Nanobody swaps against a bacterial carrier domain-containing protein

The nanobody covers a patch of helix and loop on its target, a bacterial carrier domain-containing protein. The patch combines hydrophobic side chains, a polar asparagine-serine pair and exposed backbone available for hydrogen bonding.

Target sequence: MNRTTIVEQLKNYIAQDVLLGKDSGLDEMTPLLAWGLINSLEMVKLLRFIRQRFSVDISTDKLSADSFTDIASIANLILEQMPTQS

Starting nanobody: DVQLVESGGGLVQPGGSLRLSCAASGFTFSIPAMGWFRQAPGKEREFIGAIMVELGLIYYAVSEKGRFTISRDNSKNTLYLQMNSLRPEDTAVYYCAANRDGTLRVEAEYYDYWGQGTLVTVSS

Here is the predicted structure of the unmutated complex.
Amino acid sequence: MNRTTIVEQLKNYIAQDVLLGKDSGLDEMTPLLAWGLINSLEMVKLLRFIRQRFSVDISTDKLSADSFTDIASIANLILEQMPTQS
Amino acid sequence: DVQLVESGGGLVQPGGSLRLSCAASGFTFSIPAMGWFRQAPGKEREFIGAIMVELGLIYYAVSEKGRFTISRDNSKNTLYLQMNSLRPEDTAVYYCAANRDGTLRVEAEYYDYWGQGTLVTVSS
Repeated sequence: MNRTTIVEQLKNYIAQDVLLGKDSGLDEMTPLLAWGLINSLEMVKLLRFIRQRFSVDISTDKLSADSFTDIASIANLILEQMPTQS
Repeated sequence: DVQLVESGGGLVQPGGSLRLSCAASGFTFSIPAMGWFRQAPGKEREFIGAIMVELGLIYYAVSEKGRFTISRDNSKNTLYLQMNSLRPEDTAVYYCAANRDGTLRVEAEYYDYWGQGTLVTVSS
């Protein structure tokens, strides 16, 4: 799975399940934390979605604002946690 | 009654360190998010950082990354701000704040509960 696909799936999830269709202007660089678009309950649900969709289990000690500031950063974290194919 | 009480402020020399504490009491619910702000004389309150309490996810303002660290004791309703390499421009009243919706907003008006503040003075 490539980065573009991960970004699109994160964007669709956040638009539909977090913003409930009120997603005017959502892009991969939209500040999710600083603009208050995701609260703590929505973050738990997002982590569950990531586990279910990408088979990536992000531990709580790896949660950082740098990794979760926007969709682009979350996608990069998911790619880092995926097994290397070689 | 619901209270946030900051402590640990005082006079410190440039280059020094200080740890602030914020004790929460009287809350009838688990506080979902807490944060630190500061207000220097003649300035607006400035966001320092905030934590999603249950998750431990911490967001810091752009300024002074690596100098300030937010932490929390999981067994207590106490939030900490560790400040290192302090400079005279860090002189301010430091406030603890909490919000009920669990967001890490940078805007002070989104925080429902505030302490009275603790003064930090950085001077030689």

Numbering is sequential along each chain. In the nanobody's CDR2, Met52 lies against target Asn39, Ser40 and Met43, while Leu55, Leu57 and Tyr59 cover hydrophobic surface. CDR3 hydrogen-bonds to target Trp35, Asn39 and Ser40.

Each mutant is made from, and compared with, the best design so far, called the template. All structures, gains, losses and neutral results here are computed, not measured.

1. Tyr111Trp is predicted to be neutral. Neither ring at this CDR3 position makes lasting contact with the target. Binder Thr103 loses its packing against target Gly36 and Asn39 at no evident cost, and the template keeps tyrosine.

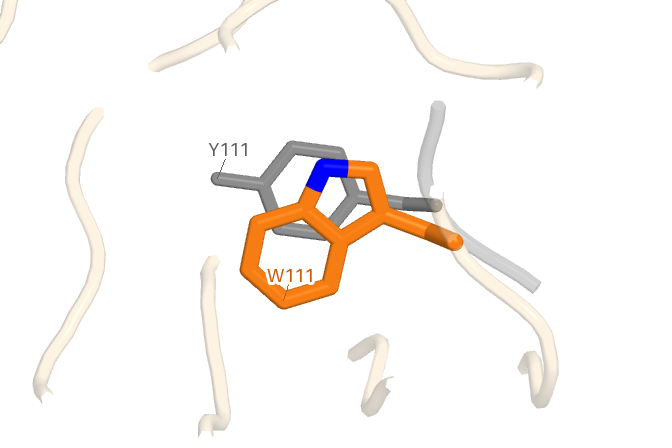
Tyr111Trp, with the old side chain gray and the new one orange; target residues, blue in close-ups, are too distant to appear. Here and below, any dashes link polar atoms that lie close in one sampled model; a bond that most other predictions lack is treated as absent in the text.

2. Tyr59Phe + Thr103Gln + Leu104Phe gives a large predicted loss. In the template, Tyr59 rests on target Ala34 and Ala65, Thr103 meets Gly36 and Asn39, and Leu104 grazes Leu33. The mutant has no reliable placement, so the missing hydroxyl and the bulkier CDR3 cannot be separated as causes.

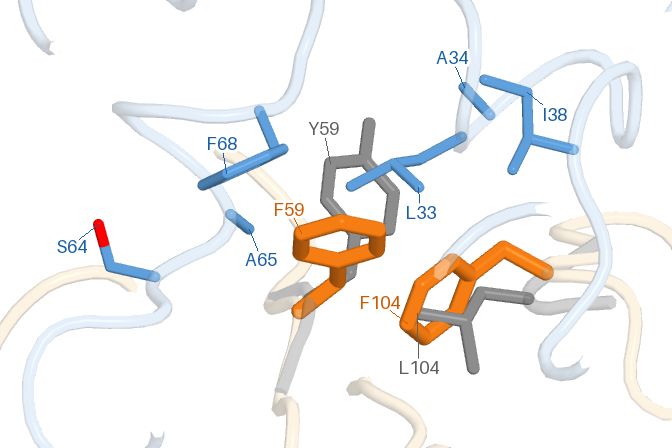
Tyr59Phe and Leu104Phe, overlaid on the template's pose near target Leu33, Ala34 and Ala65.

3. Met52Tyr + Leu55Tyr is predicted to be strongly deleterious. Flexible Met52 fits against target Asn39, Ser40 and Met43, and Leu55 covers Met43, Val44 and Leu63. With two rigid, hydroxyl-bearing rings in their place, no convincing complex emerges. Either swap could be responsible.

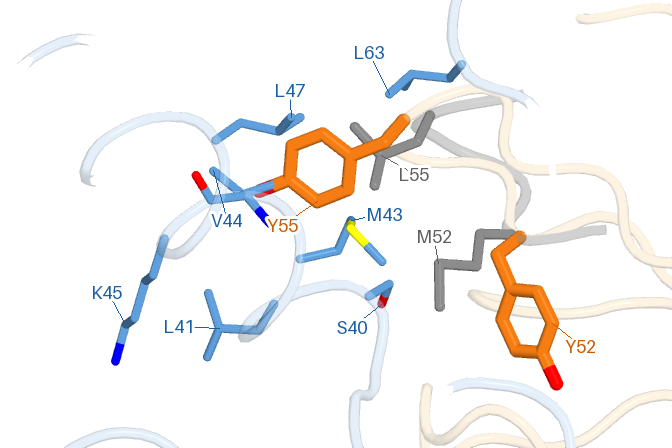
Met52Tyr and Leu55Tyr, overlaid on the template's pose near target Ser40, Met43, Val44 and Leu63.

4. Leu57Ile makes essentially no predicted difference. Both isomers contact target Met43, Leu63 and Ala65, suggesting that this CDR2 site tolerates different branching when size and hydrophobicity are preserved. Leucine stays.

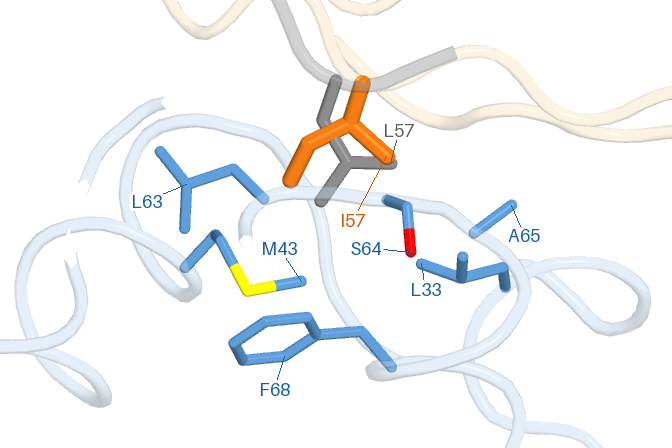
Leu57Ile beside target Met43, Leu63 and Ala65.

5. Gly102Tyr + Thr103Tyr brings a large predicted loss. In the template's CDR3, Gly102 forms a backbone-to-backbone hydrogen bond with target Ser40, while Thr103 touches Gly36 and Asn39. Two large rings may prevent such a close approach, although the mutant's position is too uncertain to confirm this.

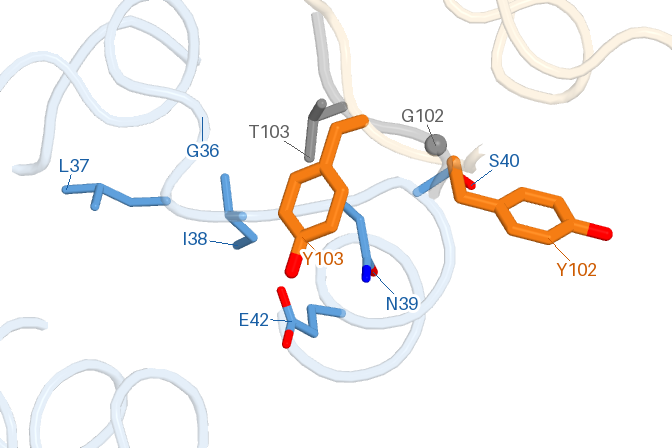
Gly102Tyr and Thr103Tyr near target Gly36, Asn39 and Ser40.

6. Gly102Glu + Glu107Arg is predicted to be highly deleterious. Binder Glu107 has no persistent target contact, so suspicion falls on replacing the glycine that bonds to target Ser40. That turn may need glycine's small size or backbone freedom, but the swap is not isolated and the mutant has no dependable pose.

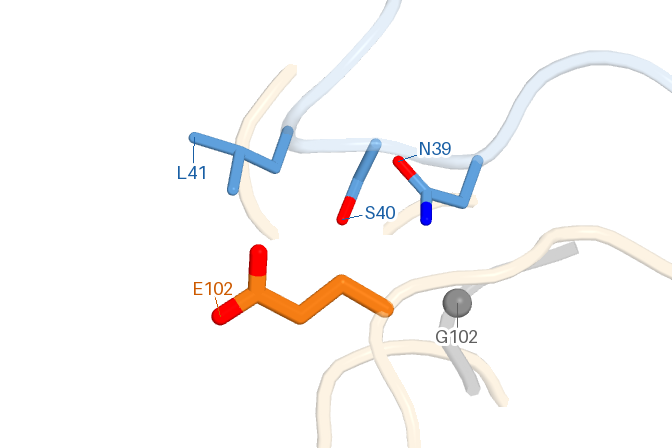
Gly102Glu beside target Asn39, Ser40 and Leu41.

7. Leu57Asp + Ile58Val + Arg105Phe produces a steep predicted loss. Aspartate puts a charge where Leu57 meets hydrophobic target Met43, Leu63 and Ala65, and a phenylalanine side chain cannot reproduce Arg105's hydrogen bond to the target's Trp35 backbone. Either could explain why no credible complex forms. Binder Ile58 only skims target Ala65.

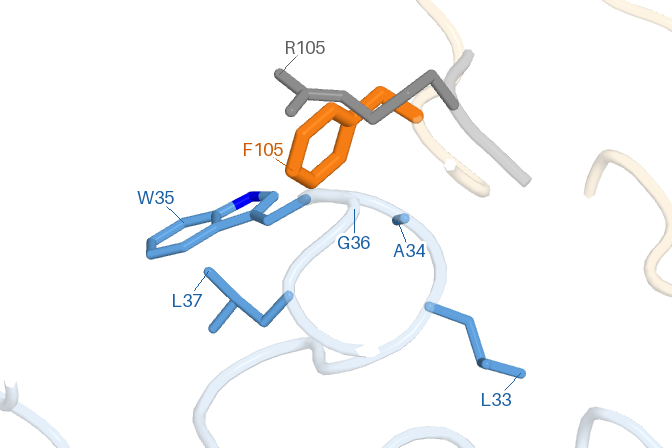
Arg105Phe, overlaid on the template's pose near target Ala34, Trp35 and Gly36.

8. Met52His is predicted to be strongly deleterious. This swap alone leaves the nanobody without a reliable placement. Histidine's rigid, polar ring probably cannot follow the contour of target Asn39, Ser40 and Met43 as methionine's slender chain does.

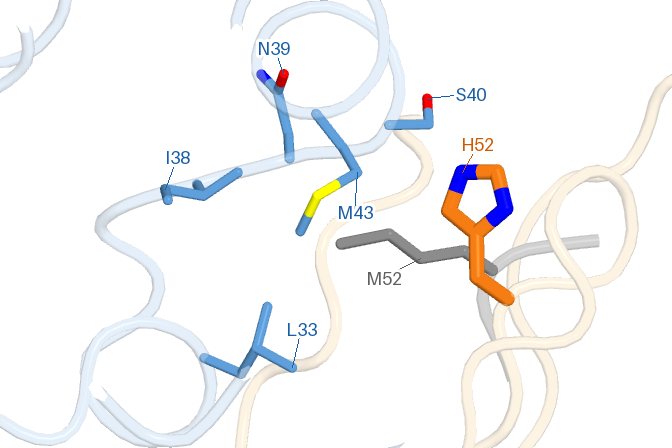
Met52His beside target Asn39, Ser40 and Met43.

9. For Met52Trp + Tyr59Ile + Thr103Leu, the predicted loss is large. The swaps alter packing at target Asn39, Ser40 and Met43, at Ala34 and Ala65, and at Gly36, and no trustworthy pose remains. Given the histidine result, a ring at binder position 52 is a plausible cause, though the other swaps may contribute.

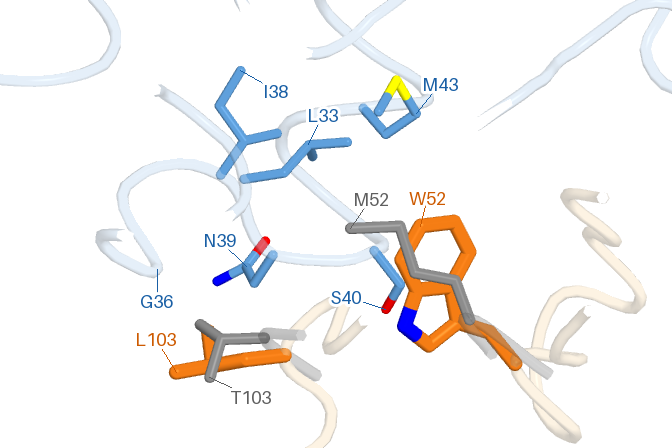
Met52Trp and Thr103Leu near target Gly36, Asn39, Ser40 and Met43.

10. Leu57Pro + Thr103Ala is predicted to be severely deleterious. Proline constrains the backbone and lacks leucine's reach toward target Met43, Leu63 and Ala65, while alanine offers less surface to Gly36 and Asn39. Distortion of CDR2 is possible, but the mutant cannot be placed well enough to tell.

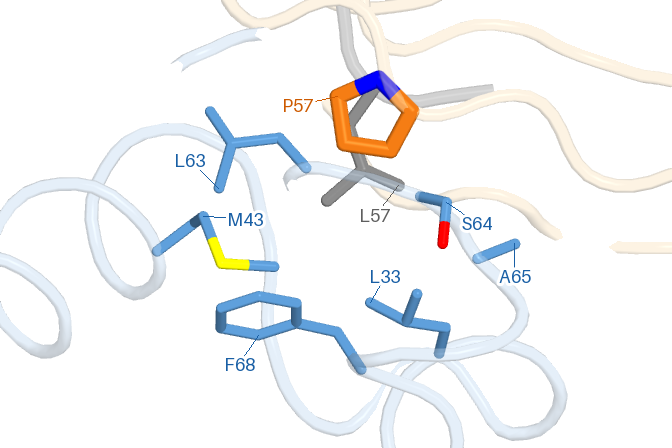
Leu57Pro beside target Met43, Leu63 and Ala65.

11. Pro32Tyr + Leu57Trp + Thr103Asn results in a large predicted loss. Pro32 in CDR1 just brushes target Ser40, whereas Leu57 and Thr103 both pack against the target. Tryptophan may crowd leucine's site at target Met43, Leu63 and Ala65, but three swaps and an unresolved pose leave the cause open.

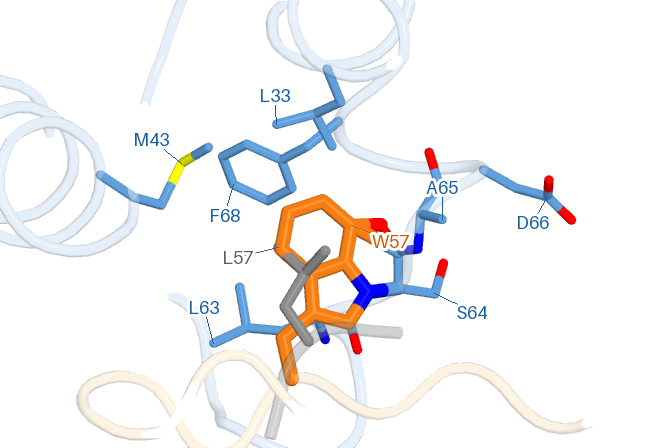
Leu57Trp beside target Met43, Leu63 and Ala65.

12. Tyr59Met yields a predicted gain. Tyrosine at this CDR2 position contacts target Ala34 and Ala65, whereas methionine contacts Leu33 and Ala34. A flexible, nonpolar chain seems better able to settle against the target's leucine than a flat ring. Met59 joins the template.

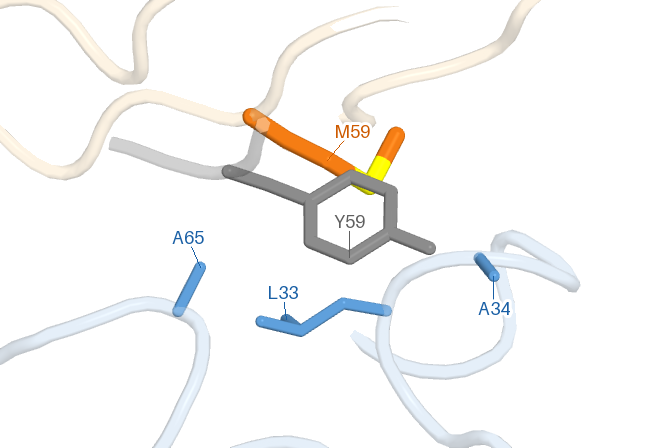
Tyr59Met beside target Leu33, Ala34 and Ala65.

13. Pro32Gln + Ile58Trp is predicted to be deleterious. Gln32, like proline, only grazes target Ser40. Trp58 turns a glancing contact with target Ala65 into a backbone-to-backbone hydrogen bond, and other added contacts include a salt bridge from binder Lys65 to target Asp66. However, binder Leu55, Met59 and Thr103 lose their packing against target Leu63, Ala34 and Gly36, respectively. Those losses may outweigh the additions, and neither swap is kept.

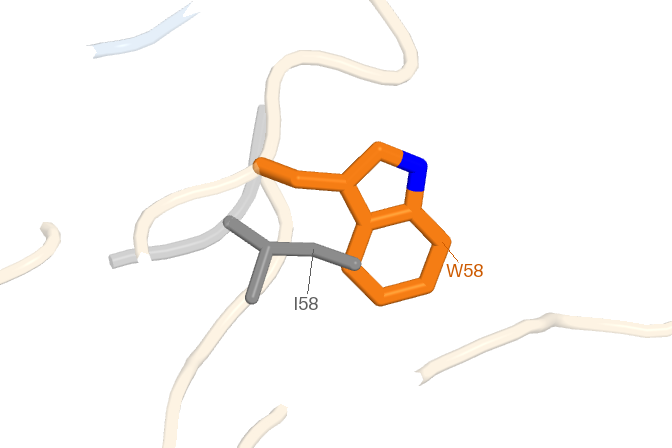
Ile58Trp, with no target residue near enough to be drawn.

14. Glu54Met + Leu55Phe + Arg105Asn is predicted to be beneficial. In CDR2, Glu54 has no stable target contact, but Met54 reaches Ser40 and Val44. Phe55 retains leucine's contacts with target Met43, Val44 and Leu63 and adds Ser40 and Leu47, its broad nonpolar ring apparently suiting this helix face. In CDR3, Arg105 only skims target Trp35 and Gly36 in the current template, while the shorter Asn105 packs against both and hydrogen-bonds to the Trp35 backbone.

    Nearby, the backbone bond to target Ser40 shifts from binder Gly102 to Asp101, and binder Ile31 also meets Ser40. At target Asn39, Asp101 trades a hydrogen bond for packing, and Thr103 loses its packing. All three swaps enter the template, with no way to credit one alone.

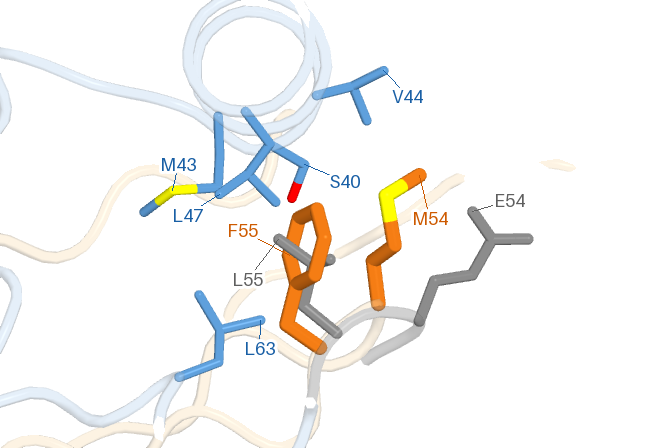
Glu54Met and Leu55Phe near target Ser40, Met43, Val44, Leu47 and Leu63.

15. With Asp101Val + Thr103Ser comes a predicted gain. Val101 preserves aspartate's packing against target Asn39 and its backbone bond to Ser40, so those contacts evidently need no charge. The smaller Ser103 only brushes target Gly36 and Asn39. Binder Gly102 recovers its backbone bond to target Ser40, although Ile31 and Met54 stop packing against Ser40 and Val44, respectively. A better-seated CDR3 may explain the result, and both swaps are carried forward.

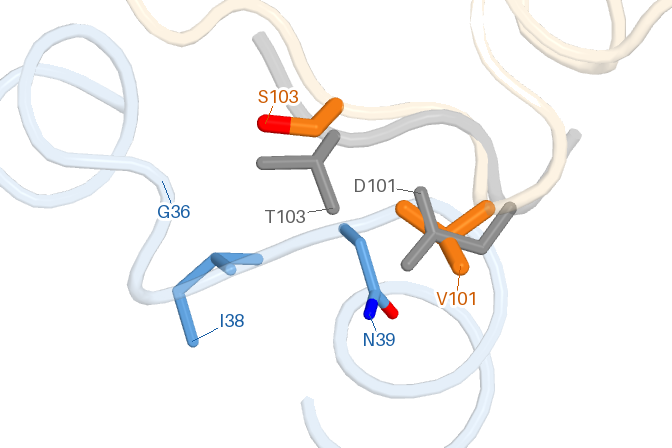
Asp101Val and Thr103Ser near target Gly36, Ile38 and Asn39.

16. Met52Leu leads to a predicted loss. Methionine in this template contacts target Asn39 and Ser40, while leucine keeps only Ser40. Hydrophobicity alone seems insufficient here, and methionine's longer, unbranched chain probably matters. Met52 stays.

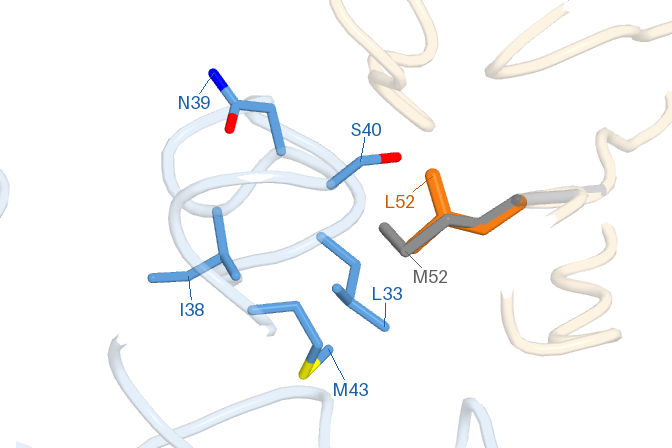
Met52Leu beside target Asn39, Ser40 and Met43.

The best design is mutant 15, which carries Glu54Met + Leu55Phe + Tyr59Met + Asp101Val + Thr103Ser + Arg105Asn. It shows a large predicted gain over the starting nanobody and has a confidently modelled interface.

Final sequence: DVQLVESGGGLVQPGGSLRLSCAASGFTFSIPAMGWFRQAPGKEREFIGAIMVMFGLIMYAVSEKGRFTISRDNSKNTLYLQMNSLRPEDTAVYYCAANRVGSLNVEAEYYDYWGQGTLVTVSS

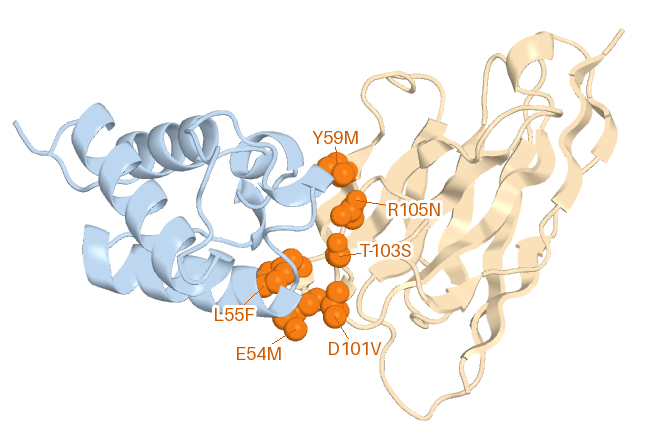
The final complex, with the target pale blue, the nanobody pale orange and side chains that differ from the start as orange spheres.

Against this target, the predictions favor a nonpolar CDR2 with particular shapes: slender Met52 against target Asn39 and Ser40, Phe55 across Met43, Val44, Leu47 and Leu63, leucine or isoleucine at 57 beside Ala65, and flexible Met59 reaching Leu33 and Ala34. Of the retained swaps, only Tyr59Met has a predicted benefit shown on its own.

In CDR3, they favor compact residues and hydrogen bonds to the target's backbone. Val101 and Gly102 bond to target Ser40, Asn105 to Trp35 and Val106 to Ala34, with a small serine at 103 and Leu104 against target Leu33.

The predictions argue against rings or branching at binder position 52. Less certainly, because those swaps come in combinations, they also disfavor replacing Gly102, enlarging residue 103, or putting aspartate, proline or tryptophan at 57.